Client: The target is a bacterial VapC family toxin from a type II toxin-antitoxin system: MKEYLLDTHTFLWSVSEPSKLSEKASEIIRDVSNVLYLSSASVWEIVIKHSLNRLEKTRHIEDIREFINDCIVQLQVTPLAITVADVLELSKLPYIHKDPFDRILVAQARVHDLTIITKDSSISRYKVRMVW

The starting nanobody is: QVQLVESGGGLVQAGGSLRLSCAASERSVSYNPMGWFRQAPGKEREFVAAITYVLSITDYADSVKGRFTISRDNNKNTISLQMNSLKPEDTAVYYCAAFPLRYFDVTESSVAHWGQGTQVTVSS

Backbone model:
Amino acid sequence: MKEYLLDTHTFLWSVSEPSKLSEKASEIIRDVSNVLYLSSASVWEIVIKHSLNRLEKTRHIEDIREFINDCIVQLQVTPLAITVADVLELSKLPYIHKDPFDRILVAQARVHDLTIITKDSSISRYKVRMVW
Amino acid sequence: QVQLVESGGGLVQAGGSLRLSCAASERSVSYNPMGWFRQAPGKEREFVAAITYVLSITDYADSVKGRFTISRDNNKNTISLQMNSLKPEDTAVYYCAAFPLRYFDVTESSVAHWGQGTQVTVSS
Repeated sequence: MKEYLLDTHTFLWSVSEPSKLSEKASEIIRDVSNVLYLSSASVWEIVIKHSLNRLEKTRHIEDIREFINDCIVQLQVTPLAITVADVLELSKLPYIHKDPFDRILVAQARVHDLTIITKDSSISRYKVRMVW
Repeated sequence: QVQLVESGGGLVQAGGSLRLSCAASERSVSYNPMGWFRQAPGKEREFVAAITYVLSITDYADSVKGRFTISRDNNKNTISLQMNSLKPEDTAVYYCAAFPLRYFDVTESSVAHWGQGTQVTVSS
């Protein structure tokens, strides 16, 4: 059993466009013995981008709450709340890039000893485990 | 215990249409991807079509694309297969299937639950 943190795009691609996942990411996500976490930060990012019509595949969804809950059940992901300890870990991160959603995911992965499933090469600049 | 119950099979002339339905007995599979396989006499069971719960994403075998349409009614926990322009080669026992959650693989070996099958016969 291993524990992984999905980044926002990996989560969305898993339900909408699984062909965009690498072979390795797909293997990890399909294996039911692995625990998959979804951060509240990713949910927050999805809700914001949906309200701004910036998510092409979810643009026509009328009830974003129902959509997110259904995705969580379908992928069997474990929601991961953001704690004060998670946020304070940000103080230890170098200012490599500006995306606050990516930064909190890195912080949570470090606090909870998780490997991030992500294609985003900018995350590789942090001291954090990642896979793609 | 999960049971998948198919209906709608029968005898039809070539060029005709049939609609298969599959109902799941328990809500425990209501989020699973579901689909259809078929087995012609003397052949291995083959994938026909599948549909996901979220976003209703569909996948079809090349041999049925454009002729068959899979649909899902999540409120009734059922899937349907509309089969148009039927050919004698479509003659088979059609099986409803439920795949595991985290669906990425439509192979026979990945199926979590099978129905009992319904016969479709297409006469020339």

What does the site look like?

Consultant: It is mostly helical, with some loops. Numbering each chain sequentially rather than by an antibody scheme, the binder's Tyr31 in CDR1 and Tyr53 in CDR2 lie against target Asp70, and its Val54 and Leu55 meet target Phe67. In CDR3, Arg102 hydrogen-bonds to the target's backbone, Phe104 covers a patch around target Ile29, and Asp105 pairs with target Arg30. All structures and binding outcomes here come from computation, not experiment.

Client: Is Y53R+F104L likely to be harmful to binding?

Consultant: No, it is predicted to be beneficial, and this mutant becomes the template, the design that further mutations build on. Binder Arg53 keeps the tyrosine's contact with target Asp70 and adds a salt bridge. Binder Leu104 still touches target Ser14, Pro18 and Ile29, trading Leu21 and Arg30 for Ser26. The charge pairing is a plausible cause, but this mutant alone cannot separate the two mutations.

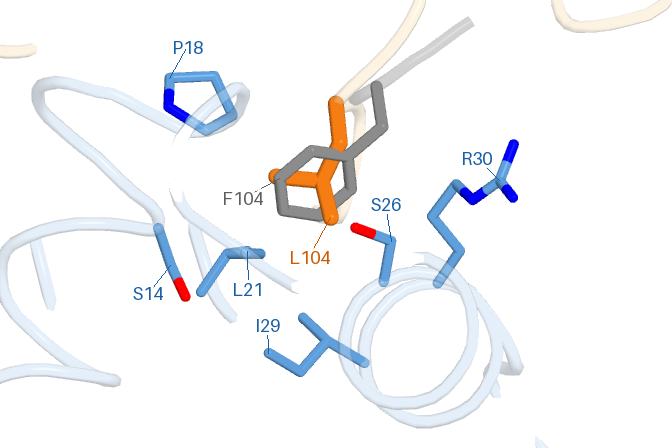
F104L is shown with the old side chain gray, the new one orange, and target Ser14, Pro18, Leu21, Ser26, Ile29 and Arg30 blue. Throughout, dashed lines are the polar contacts of just the one model drawn; the text counts only contacts that most of the models share.

Client: Does L55N+L104Y hurt binding?

Consultant: Yes, it hurts predicted binding, so the template stays. Binder Leu55 rests on target Ser16, Ile61 and Phe67; asparagine gives up the last two and hydrogen-bonds to target His60 and the Val15 backbone. Binder Tyr104 bonds to target Gln74 and the Ser14 backbone but leaves Ser26 and Ile29. The new hydrogen bonds apparently fail to repay the lost nonpolar contact.

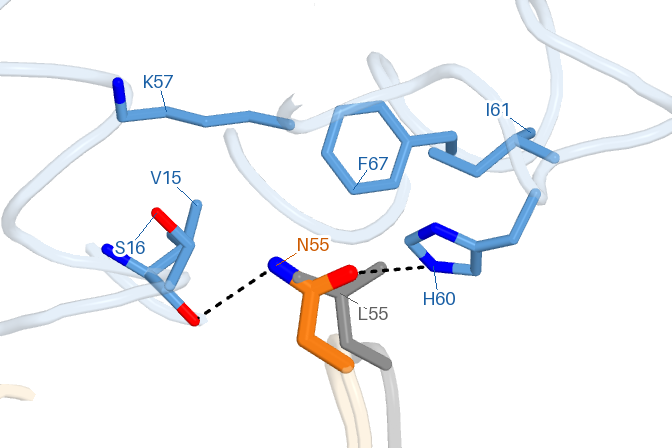
L55N is shown with target Val15, Ser16, His60, Ile61 and Phe67.

Client: Would you classify L55Y+D105S as affinity-enhancing, affinity-reducing or neutral?

Consultant: Affinity-reducing, as modelled, and it is dropped. Binder Tyr55 keeps target Ser16 and Phe67, reaches Val15 and bonds to the Lys57 backbone, but loses Ile61. Binder Asp105 only grazes target Arg30 in the template, and serine has no lasting contact. Either mutation could be responsible.

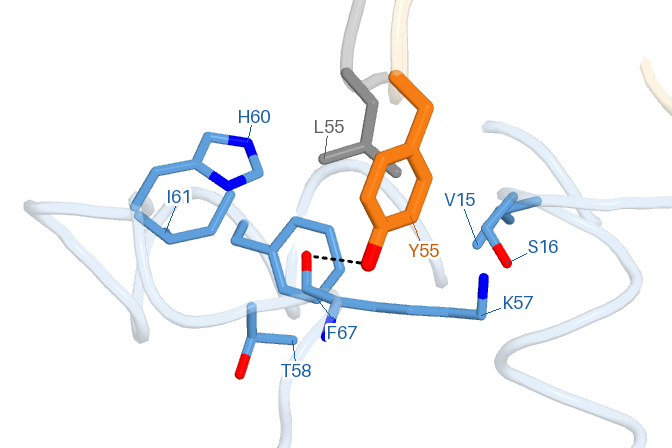
L55Y is shown with target Val15, Ser16, Lys57, Ile61 and Phe67.

Client: Is L55V alone a gain or a loss?

Consultant: A predicted loss, so leucine stays. Valine loses target Ser16 and Ile61 and merely brushes Lys57 and Phe67. Being hydrophobic seems insufficient here without leucine's reach and shape.

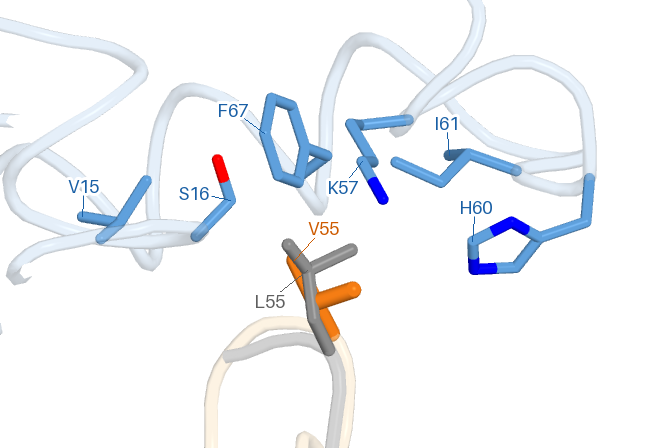
L55V is shown with target Ser16, Lys57, Ile61 and Phe67.

Client: Is I57V likely to be harmful?

Consultant: No, it is predicted to be neutral, and the template keeps Ile57. Both side chains touch target Ser16, so the extra carbon appears dispensable. Elsewhere, binder Tyr31 gains a hydrogen bond to target Asp70 and binder Leu55 reaches target Val15, while binder Leu101 leaves target Gln74.

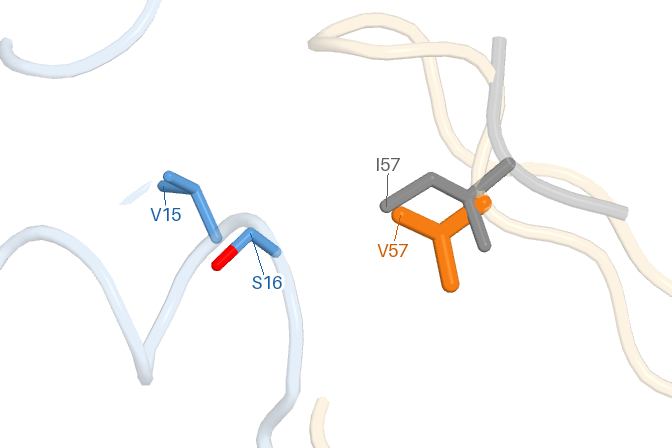
I57V is shown with target Val15 and Ser16.

Client: Does V54Y+R102H hurt binding?

Consultant: Yes, it is predicted to hurt badly, and neither mutation is kept. Binder Val54 nestles among target Val15, Phe67, Asp70, Cys71 and Gln74, while binder Arg102 bonds to the backbone of target Asp31, Asn34, Leu75 and Gln76. The mutant cannot be placed reliably, so its contacts are unknown. Tyrosine may crowd the valine's niche, or histidine may be too short to replace arginine's bonds.

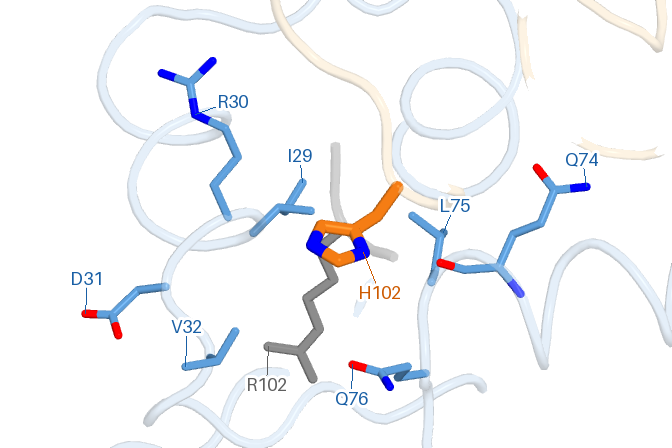
R102H is shown with target Ile29, Asp31, Gln74, Leu75 and Gln76.

Client: How would you classify R53Q?

Consultant: Strongly affinity-reducing in the prediction, so Arg53 stays. No dependable bound arrangement emerges. Glutamine is polar but uncharged, and losing the salt bridge to target Asp70 probably contributes. Charge may not be everything, since the starting design docks with tyrosine here.

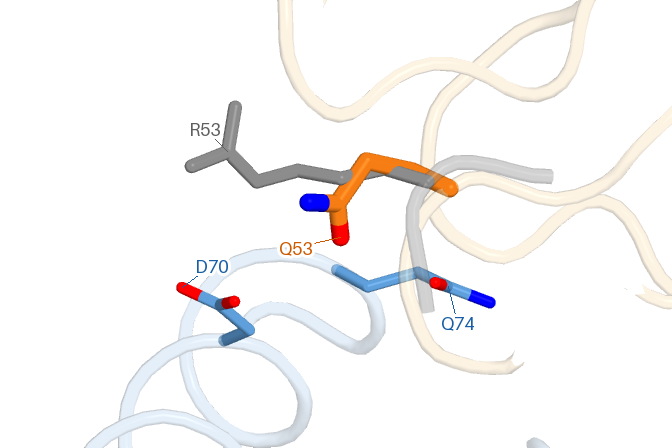
R53Q is shown with target Asp70 and Gln74.

Client: Is Y31K a gain or a loss, in your view?

Consultant: A large predicted loss, and it is discarded. Binder Tyr31 lies against target Asp70 and Val73, whereas the lysine mutant has no trustworthy placement. A positive charge near an aspartate sounds attractive, but a flexible chain may be a poor substitute for the ring's flat surface.

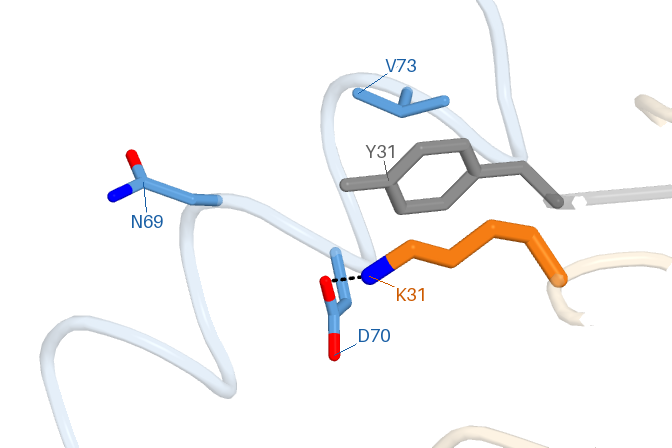
Y31K is shown with target Asn69, Asp70 and Val73.

Client: Is the reversion L104F likely to be harmful?

Consultant: No, it is expected to be neutral, and the template retains Leu104. Phenylalanine trades target Ser14 and Ser26 for Leu21 and Arg30, and binder Tyr31 gains a hydrogen bond to target Asp70. This mutant differs from the start only by Y53R, which points to that mutation as the source of the earlier gain.

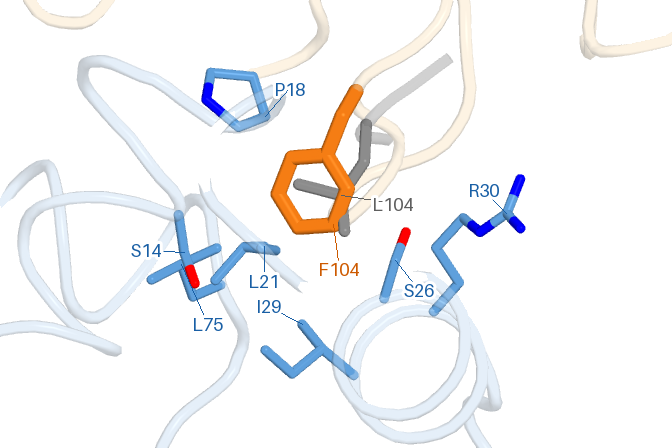
L104F is shown with target Ser14, Pro18, Leu21, Ser26, Ile29 and Arg30.

Client: Does Y31S hurt binding?

Consultant: Yes, predicted binding suffers greatly, so Tyr31 stays. There is no credible complex to inspect. Serine offers a hydroxyl without the ring, and is probably too small to cover target Asp70 and Val73.

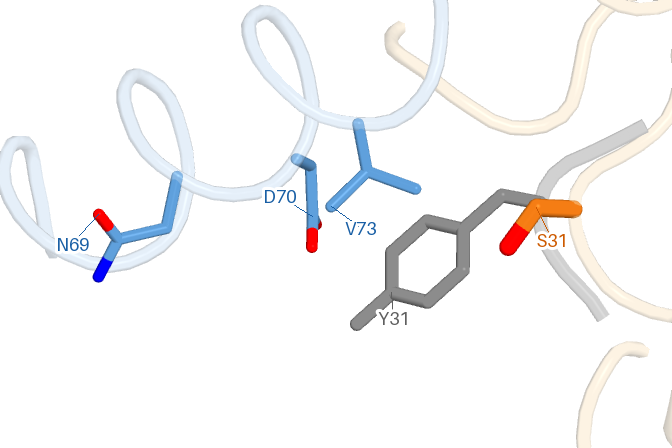
Y31S is shown with target Asn69, Asp70 and Val73.

Client: Is Y31R+D105Y affinity-enhancing, affinity-reducing or neutral?

Consultant: Sharply affinity-reducing, as computed, and the template is unchanged. It replaces both the ring lying on target Asp70 and Val73 and the aspartate grazing target Arg30, and its position on the target is uncertain. The single mutants make losing binder Tyr31 the likelier cause, though D105Y may contribute.

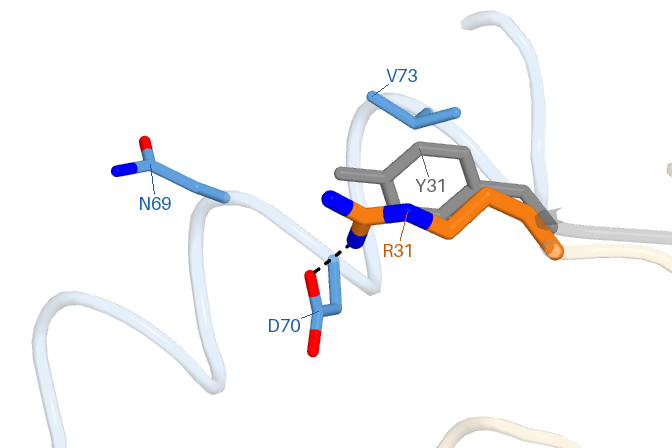
Y31R is shown with target Asn69, Asp70 and Val73.

Client: Would Y31W+V54I be a gain or a loss?

Consultant: A heavy predicted loss, so it is set aside. Binder Tyr31 and Val54 both touch target Asp70, and both become bulkier. Crowding against that helix is possible, but without a reliable structure or separate mutants, neither mutation can take the blame.

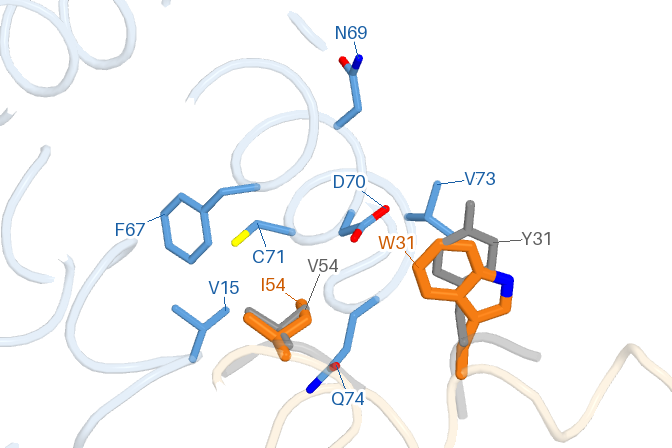
Y31W+V54I is shown with target Val15, Phe67, Asp70, Cys71, Val73 and Gln74.

Client: Is L55K likely to be harmful?

Consultant: Yes, it is predicted to be very harmful, and leucine remains. The mutant finds no convincing fit. Lysine would bring a charge to where leucine meets target Ile61 and Phe67, and shedding water beside those nonpolar side chains is presumably costly.

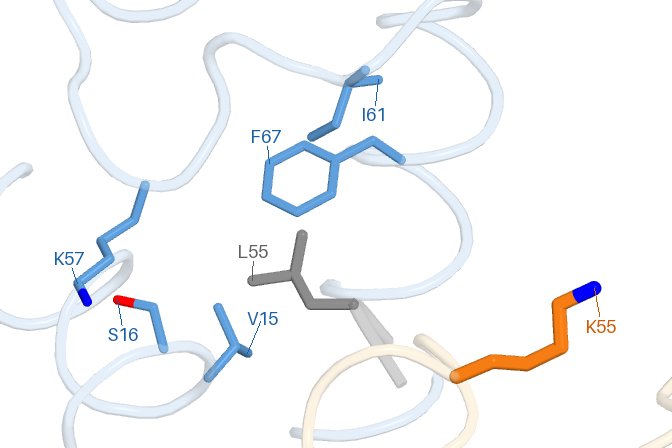
L55K, laid onto the template's pose, is shown with target Val15, Ser16, Lys57, Ile61 and Phe67.

Client: Does Y103L hurt binding?

Consultant: No, it helps predicted binding, and this mutant becomes the template. Binder Tyr103 has no consistent contact, whereas leucine settles against target Ser14, Leu21, Ser26, Ile29 and Arg30. It takes over much of the patch from binder Leu104, which now makes a backbone hydrogen bond to target Arg30. A compact, nonpolar side chain seems to fit well from this position.

Elsewhere, binder Leu55 gains target Val15 and binder Arg102 bonds to the side chain of target Gln76. Binder Leu101 and Arg102 lose their packing against target Gln74 and Leu75, respectively.

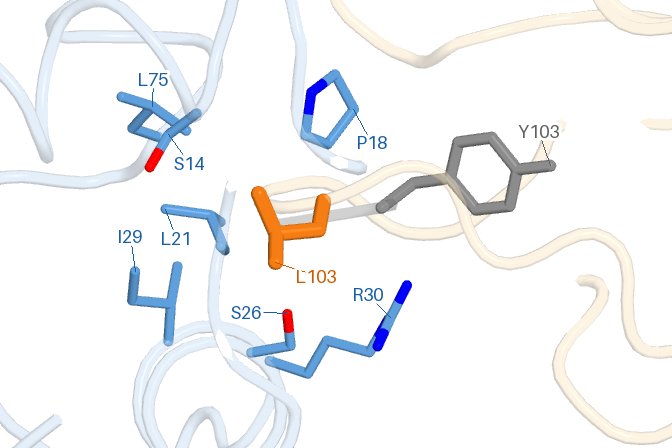
Y103L is shown with target Ser14, Leu21, Ser26, Ile29 and Arg30.

Client: How would you classify L103H?

Consultant: Strongly affinity-reducing in the model, so Leu103 stays. Histidine keeps only target Arg30, leaving Ser14, Leu21, Ser26 and Ile29, and binder Arg102 rearranges its contacts around target Gln76. Like tyrosine, this ring with polar atoms seems unable to fill the patch as leucine does.

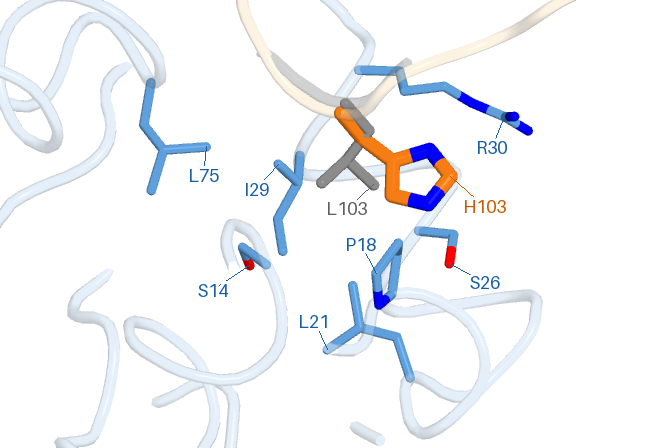
L103H is shown with target Ser14, Leu21, Ser26, Ile29 and Arg30.

Client: Is V54I+L104M a gain or a loss?

Consultant: A predicted loss, and it is not carried forward. Binder Ile54 keeps most of valine's neighbours but loses target Val15 and the backbone hydrogen bond to target Gln74; binder Leu55 also leaves Val15. Binder Met104 only skims target Arg30, without the backbone bond. The larger isoleucine may displace CDR2, although the two effects cannot be separated.

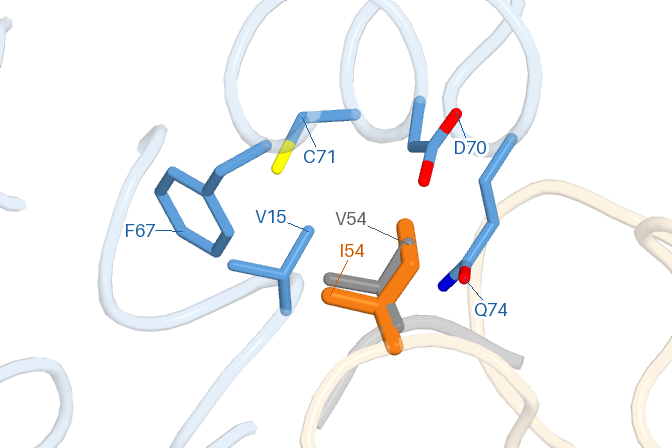
V54I is shown with target Val15, Phe67, Asp70, Cys71 and Gln74.

Client: Which design comes out best overall?

Consultant: The one carrying Y53R+Y103L+F104L. Its predicted binding is far better than the starting design's, with moderate confidence in the modelled interface. Its sequence is: QVQLVESGGGLVQAGGSLRLSCAASERSVSYNPMGWFRQAPGKEREFVAAITRVLSITDYADSVKGRFTISRDNNKNTISLQMNSLKPEDTAVYYCAAFPLRLLDVTESSVAHWGQGTQVTVSS

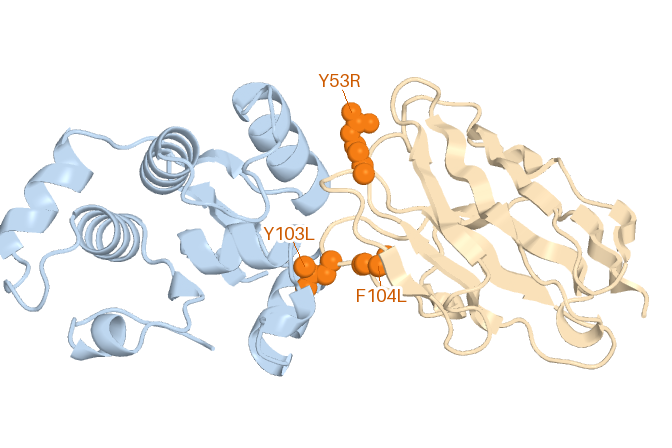
The whole final complex is shown with the target pale blue, the binder pale orange, and the side chains of Y53R+Y103L+F104L as orange spheres.

Client: So what does this target want from a binder?

Consultant: Around the target helix bearing Asp70, the predictions favor a binder with Arg53 for the salt bridge, Tyr31 to cover target Asp70 and Val73, compact Val54 beside target Cys71, and Leu55 to reach target Ile61 and Phe67. In CDR3, they favor Leu103 on the patch around target Leu21 and Ile29. Binder Arg102 supplies a network of bonds to the target's backbone, though it is never mutated alone.

There is some latitude at binder position 57, which accepts valine, and at 104, which accepts leucine or phenylalanine, at least alongside Tyr103. The predictions argue against lysine or serine at 31, glutamine at 53, shorter or charged side chains at 55, and histidine or tyrosine at 103. Extra bulk at 54 and asparagine or tyrosine at 55 also look unfavorable, but that evidence comes only from double mutants.